Side-chain replacements in a minibinder against dTDP-4-dehydrorhamnose 3,5-epimerase

The target is dTDP-4-dehydrorhamnose 3,5-epimerase, with the sequence: MEIEQLPLAGALLLVPRTFNDERGFFKETYSRERYRGCGVKETFVQDNLSRSHRNVLRGLHGDARMAKLIGVVHGSAFDVIVDVRPRSPTYRRWYGTRLTADEGCQLYVPRGFLHGFLALEDETIFAYKQSAPYEPSTEYAIAWDDPDLEIEWPLGGRQPTLSGRDARAPSLREFEERNKRRRG

The starting minibinder has the sequence: MKRIYLFSLKATKEELKKFTPEMKKVYEKLVQVKKGNITFSAKDTKEFIKFFAELDKIERKLKR

Predicted complex (target, then binder):
């Protein structure tokens, strides 16, 4: 398994080894000891699975208590993380990559990051781990199309399919004003 | 297959004018990473994180 450091402080891309033969493939998708040795030291307490049609966009969501280990197990998505930790040297920076079931790469997202994705194929299935239970009172959301972040979603002029919540999410600027914990 | 990296790497003309020679060097390297022409290592990541921290300071000064 290879680990790629990302230009966002503490975020990692994990590149699994795939063992192929005439029957198909085998991949390790999690091993507590091996992943701790690679820098993934969080204790994961909940695993989730989601399925999305092509052009569905979910996010951006984050929680100061929650780290995630994210992978696509069917289909493909453009996956985005954003560092919104007020004292981080990479505050307001985003990173995006295509996650595919065939490649099987995983994204480790530190506590306090925003996460979202655009499903690039029908029936795209995410499998991910989280280090804290979902709690609506502590989760925050920021607009997928925030004008300050300028995330380069590969939409090709199409409008994404959003939930009502994601469509009404506040801007990063509104989020900063609400928290009054601006960097600086 | 070559991995596609997208990340925030936009600087206005005013921000670019405030880059040190060191920042200009790192910026050009990040442009090549974003184009897929080179990959980066753990040593590069520390340099890039430092660059983003300095860019954030410039952005804050110009925004205000």
């Amino acid at each position: 398994m290879e680990i790629e450091q990302l230009p966002l402080a503490g975020a990692l891309l994990l590149v699994p080894r795939t063992f192929n033969d005439e029957r198909g493939f085998f991949k390790e998708t999690y091993s507590r000891e091996r992943y701790r040795g690679c820098g993934v030291k969080e204790t994961f307490v909940q695993d989730n699975l989601s399925r999305s049609h092509r052009n569905v966009l979910r996010g951006l969501h984050g929680d100061a208590r929650m780290a995630k280990l994210i992978g696509v197990v069917h289909g493909s998505a453009f996956d985005v993380i954003v560092d919104v930790r007020p004292r981080s040297p990479t505050y307001r920076r985003w990173y995006g990559t295509r996650l595919t079931a065939d490649e099987g790469c995983q994204l480790y997202v530190p506590r306090g990051f925003l996460h979202g994705f655009l499903a690039l194929e029908d029936e795209t299935i995410f499998a991910y781990k989280q280090s804290a239970p979902y709690e609506p009172s502590t989760e925050y959301a920021i607009a997928w199309d925030d004008p300050d972040l300028e995330i380069e979603w590969p939409l090709g002029g199409r409008q994404p399919t959003l939930s009502g919540r994601d469509a009404r999410a506040p801007s990063l600027r509104e989020f900063e004003e609400r928290n009054k914990r601006r960097r600086g | 297959m070559k991995r596609i990296y997208l990340f925030s790497l936009k600087a206005t003309k005013e921000e670019l004018k405030k880059f040190t020679p060191e920042m200009k060097k790192v910026y050009e390297k990040l442009v090549q990473v974003k184009k897929g022409n080179i990959t980066f290592s753990a040593k590069d990541t520390k340099e890039f994180i430092k660059f983003f921290a300095e860019l954030d300071k410039i952005e804050r000064k110009l925004k205000r």

All structures and binding outcomes described here are computed predictions, and none comes from an experiment.

The first design carries S8G, in a binder loop, and ranks lower than the starting sequence. The serine lies against target W94, pairs with it backbone to backbone, and also hydrogen bonds to its main chain through the hydroxyl. With glycine, the binder cannot be placed reliably on the target. Losing the hydroxyl and loosening the loop may both contribute.

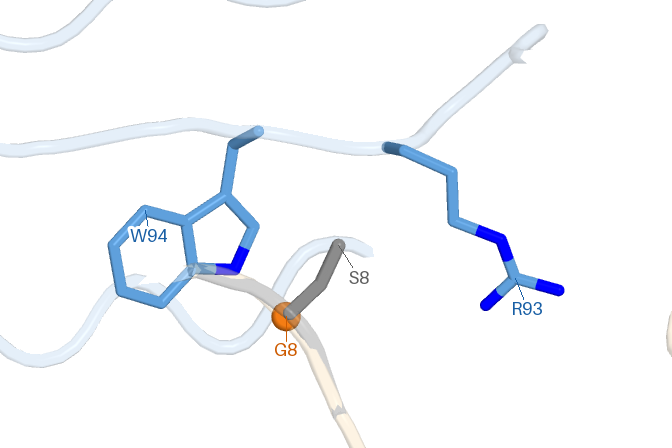
Binder S8G near target R93 and W94, with the old side chain in gray, the new one in orange and target residues in blue. Each close-up shows one of several predicted models, with close polar atoms joined by dashes; the text counts only contacts that most of the models share.

R60L, in binder helix 3, is predicted to be deleterious. The arginine sits close to target R183, so leucine might be expected to relieve repulsion between like charges. The variant nevertheless has no dependable modelled position, and the contacts do not explain the loss.

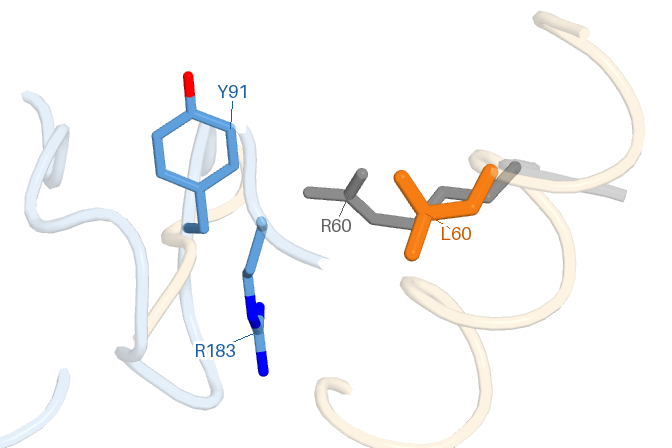
Binder R60L, superimposed on the parent's pose, with target Y91 and R183.

The replacement T45A, also in helix 3, gives a predicted gain. Alanine rests against target Q5 just as threonine does, while binder I49 acquires a contact with target L8. The smaller side chain, which also favors helical structure, may let the helix settle more closely against the target. This design becomes the parent sequence, on which the next replacement is made.

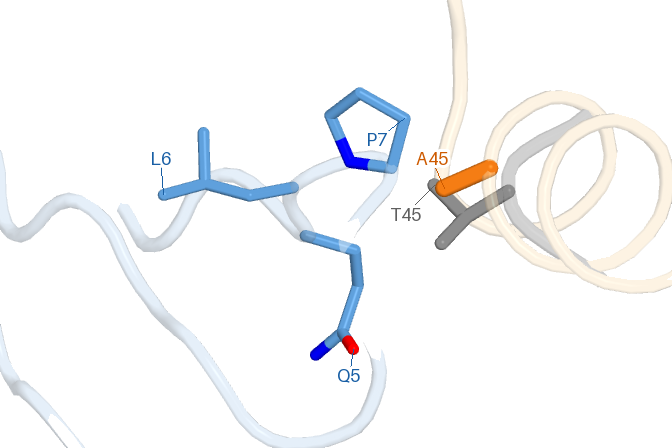
Binder T45A beside target Q5, L6 and P7.

Back in the loop, S8F ranks far lower than the parent sequence. Here the serine touches target R93 and W94 and hydrogen bonds to the W94 backbone, whereas the phenylalanine variant yields no trustworthy arrangement of the complex. Together with the glycine result, this suggests that the site needs a small side chain able to hydrogen bond.

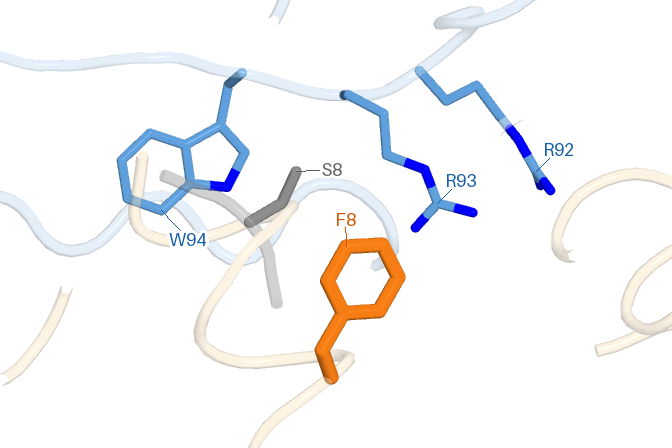
Binder S8F, overlaid on the parent's pose, with target R92, R93 and W94.

F40Y, at another binder loop position, is predicted to be beneficial. Phenylalanine makes a nonpolar contact with target P7. Tyrosine instead lies against target E4 and hydrogen bonds to that residue and to the backbone of target Q5. The added hydroxyl probably suits the polar groups exposed along this strand. F40Y joins T45A in the parent sequence.

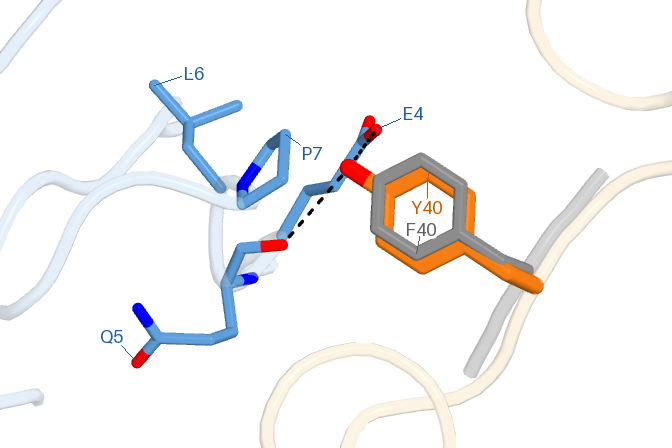
Binder F40Y alongside target E4, Q5, L6 and P7.

The loop replacement K10Y brings a large predicted loss. Lysine leans on target E150 and forms a salt bridge with it, while tyrosine only grazes target D148 and E150. A flexible, positively charged side chain appears to match this acidic patch much better than a neutral ring.

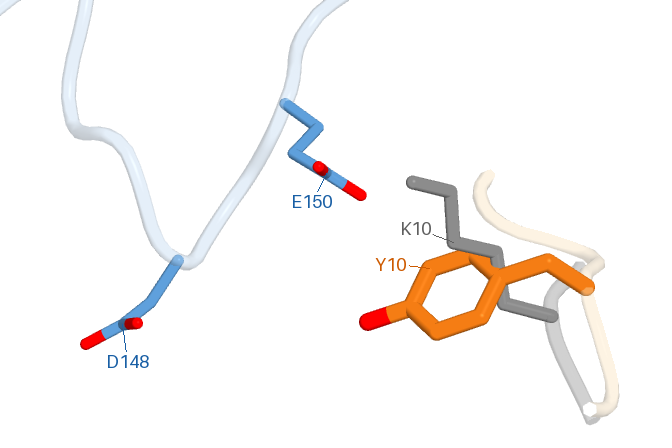
Binder K10Y near target D148 and E150.

With L55I in helix 3, the design ranks lower. Either isomer makes only marginal contact with target R93, and binder F52 even gains a contact with target P7, so the interface offers no clear explanation. One possibility is that the β-branched isoleucine sits less comfortably in the helix.

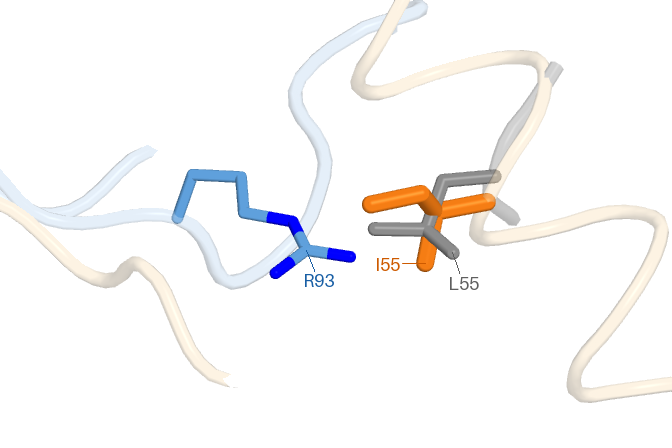
Binder L55I with target R93.

K34H, in helix 2, is predicted to be damaging. The salt bridge from lysine to target E152 gives way to a hydrogen bond from histidine, which is shorter and mostly uncharged. Elsewhere, binder K10 stops packing against target E150, and binder Y40 trades its hydrogen bond to the target Q5 backbone for contact with P7. The missing charge pair is a plausible cause, although these other shifts may share in it.

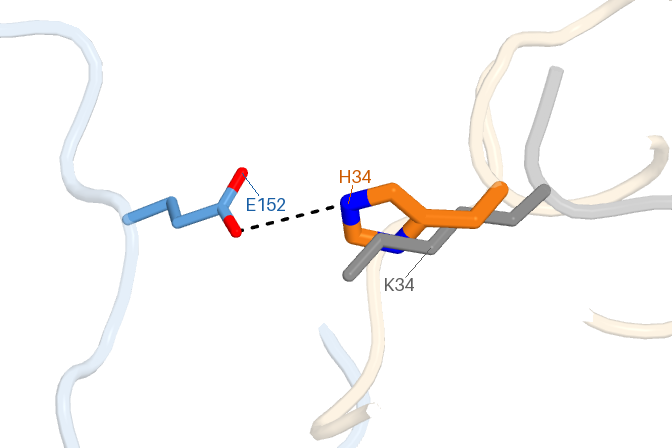
Binder K34H facing target E152.

I4E, in the loop near the binder's amino terminus, is predicted to be neutral. Isoleucine hydrogen bonds to target T97 through its backbone, and glutamate merely brushes that residue. Neither side chain seems to contribute much to the interface, and the parent sequence keeps isoleucine.

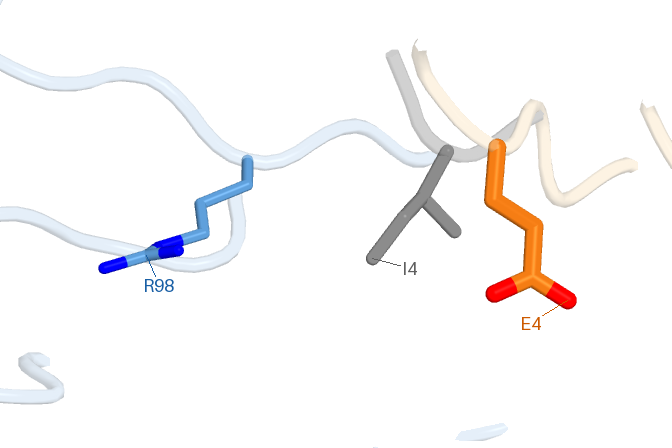
Binder I4E near target R98.

L6H, in the same binder loop, produces a large predicted gain. Histidine preserves the leucine's packing against target F78 and W94 and its backbone pairing with target G96, and it also packs against G96. The flat ring may fit more closely over the glycine, where no side chain covers the strand. The gain comes despite the loss of hydrogen bonds from binder I4 to target T97 and from binder Y5 to target E4, so the contacts account only partly for its size. The parent sequence now carries L6H/F40Y/T45A.

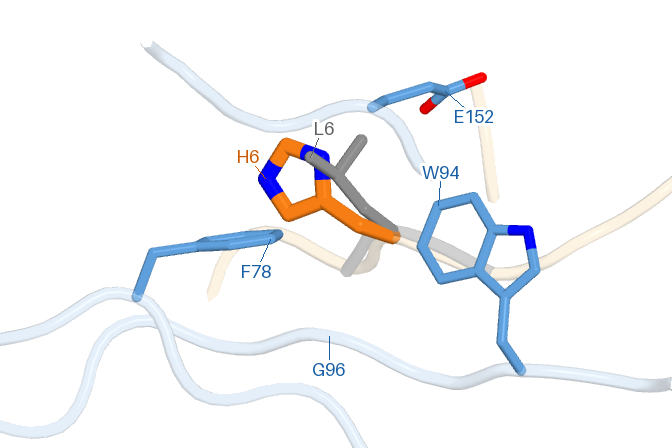
Binder L6H among target F78, W94, G96 and E152.

At the neighboring loop position, Y5V ranks lower. In this parent the tyrosine has only a glancing contact with target E4, whereas valine sits against target Y95. The contacts leave the loss unexplained, and they show that an added contact need not improve a design.

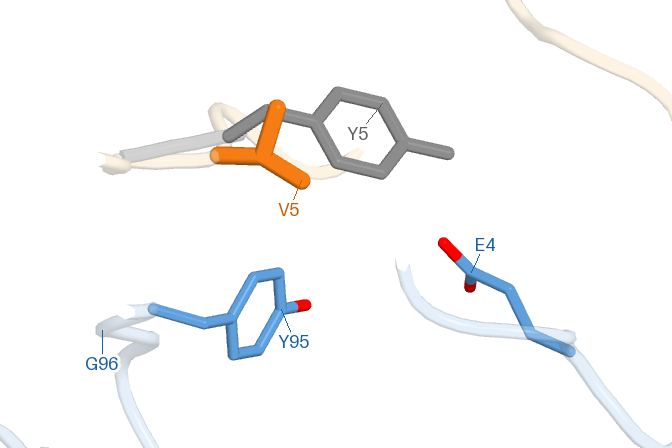
Binder Y5V with target E4, Y95 and G96.

F7M, also in this loop, is predicted to be strongly deleterious. Phenylalanine packs against target P7 and Y95, while methionine only skims these residues and W94. Binder Y5 regains its hydrogen bond to target E4 and packs against it, but binder I49 loses contact with target L8. A broad, rigid ring probably covers the proline and tyrosine surfaces in a way that a flexible chain cannot.

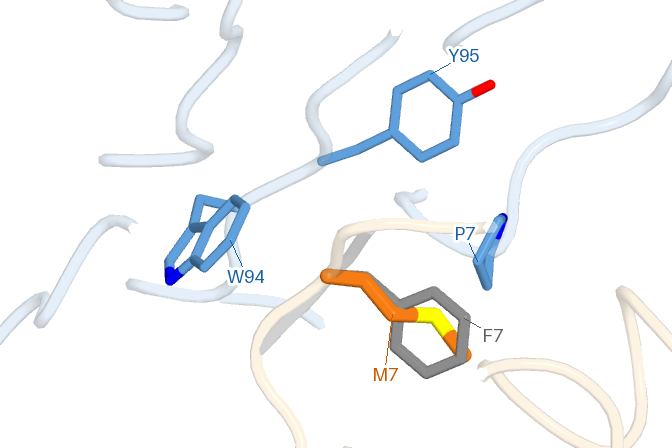
Binder F7M beside target P7, W94 and Y95.

The reversion Y40F results in a predicted loss. Removing the hydroxyl eliminates the hydrogen bond to the target Q5 backbone and leaves the ring in faint contact with Q5 and P7. Binder R3 gains packing against target E4, and binder K63 is no longer near the like charge of target R92, but these changes evidently do not compensate. The comparison supports a role for the hydroxyl in the presence of binder H6 as well.

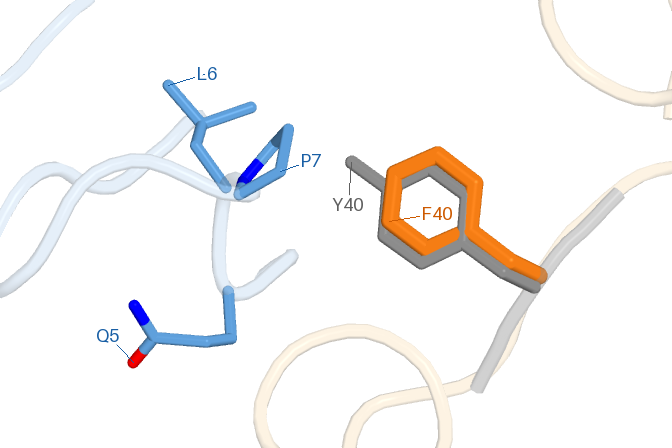
Binder Y40F next to target Q5, L6 and P7.

At the same position, Y40M ranks lower than the parent sequence. Methionine rests on target P7, much as the original phenylalanine does in the starting design, and makes no hydrogen bond to the Q5 backbone. Nonpolar contact alone thus seems a poor substitute for the tyrosine's polar link.

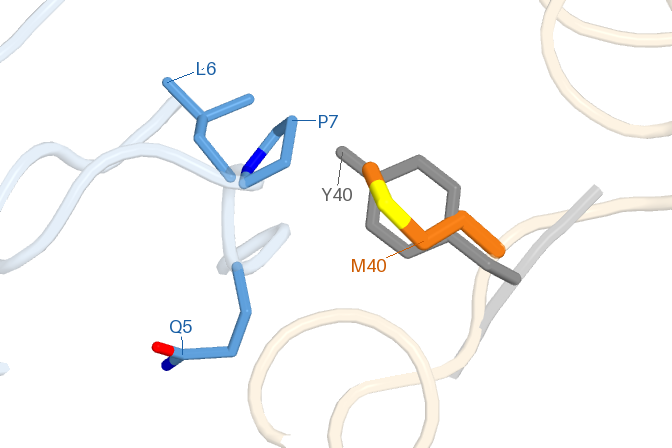
Binder Y40M with target Q5, L6 and P7.

I49W, in helix 3, is predicted to be highly damaging. Isoleucine nestles among target P7, L8, A9, P89 and T90. Tryptophan retains these contacts and adds hydrogen bonds to the backbone of target L6 and P7. Meanwhile, binder F48 loses its contact with target P7 and binder Y40 gains one. The bulky indole may crowd the site and disturb the seating of the helix, at a cost greater than the new bonds repay.

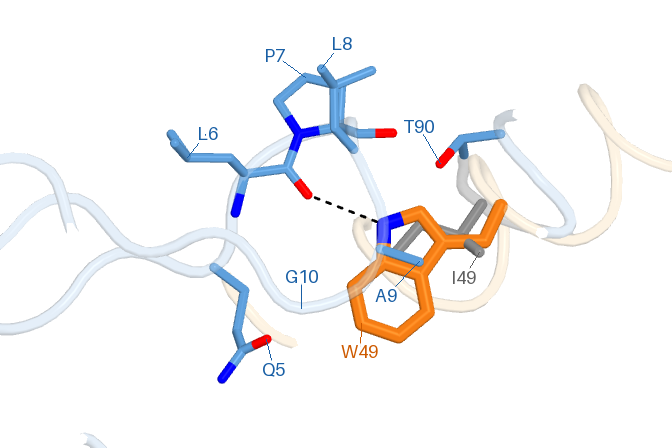
Binder I49W amid target Q5, L6, P7, L8, A9, G10 and T90.

The best design overall carries L6H/F40Y/T45A, ranks far higher than the starting minibinder and has a confidently predicted interface. Its sequence is: MKRIYHFSLKATKEELKKFTPEMKKVYEKLVQVKKGNITYSAKDAKEFIKFFAELDKIERKLKR

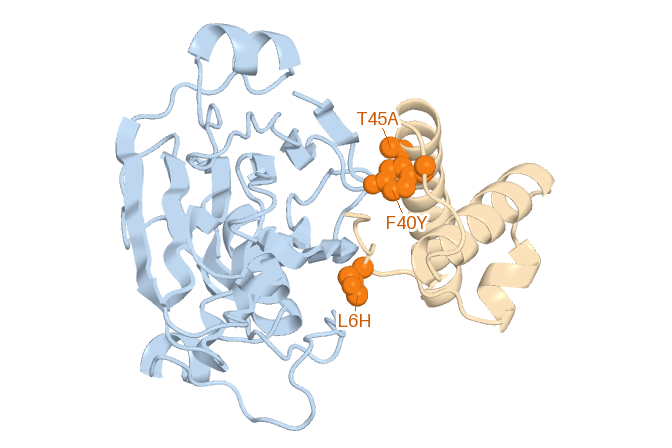
The final complex, with the target in pale blue, the binder in pale orange and the side chains of L6H/F40Y/T45A as orange spheres.

The predictions favor a binder whose loop pairs backbone to backbone with the target strand from W94 to G96. Along this binder loop they prefer histidine at position 6, against target F78, W94 and G96, an aromatic ring at position 7, against target P7 and Y95, and a small hydroxyl-bearing serine at position 8. Tyrosine is preferred to valine at position 5, while glutamate is tolerated at position 4. Lysines at binder positions 10 and 34 complement target E150 and E152, and tyrosine at position 40 supplies a hydroxyl to the target Q5 backbone.

Binder helix 3 carries much of the remaining interface, with F48, I49, F52 and A53 covering the surface around target P7, P89 and T90. Here the predictions favor a small alanine at position 45 and a medium-sized aliphatic residue at position 49, along with the original L55 and R60 for reasons the contacts do not reveal. They argue against glycine or a large ring at position 8, a flexible chain at position 7, loss of either lysine's charge, removal of the hydroxyl at position 40, and added bulk at position 49, even when that bulk brings new hydrogen bonds.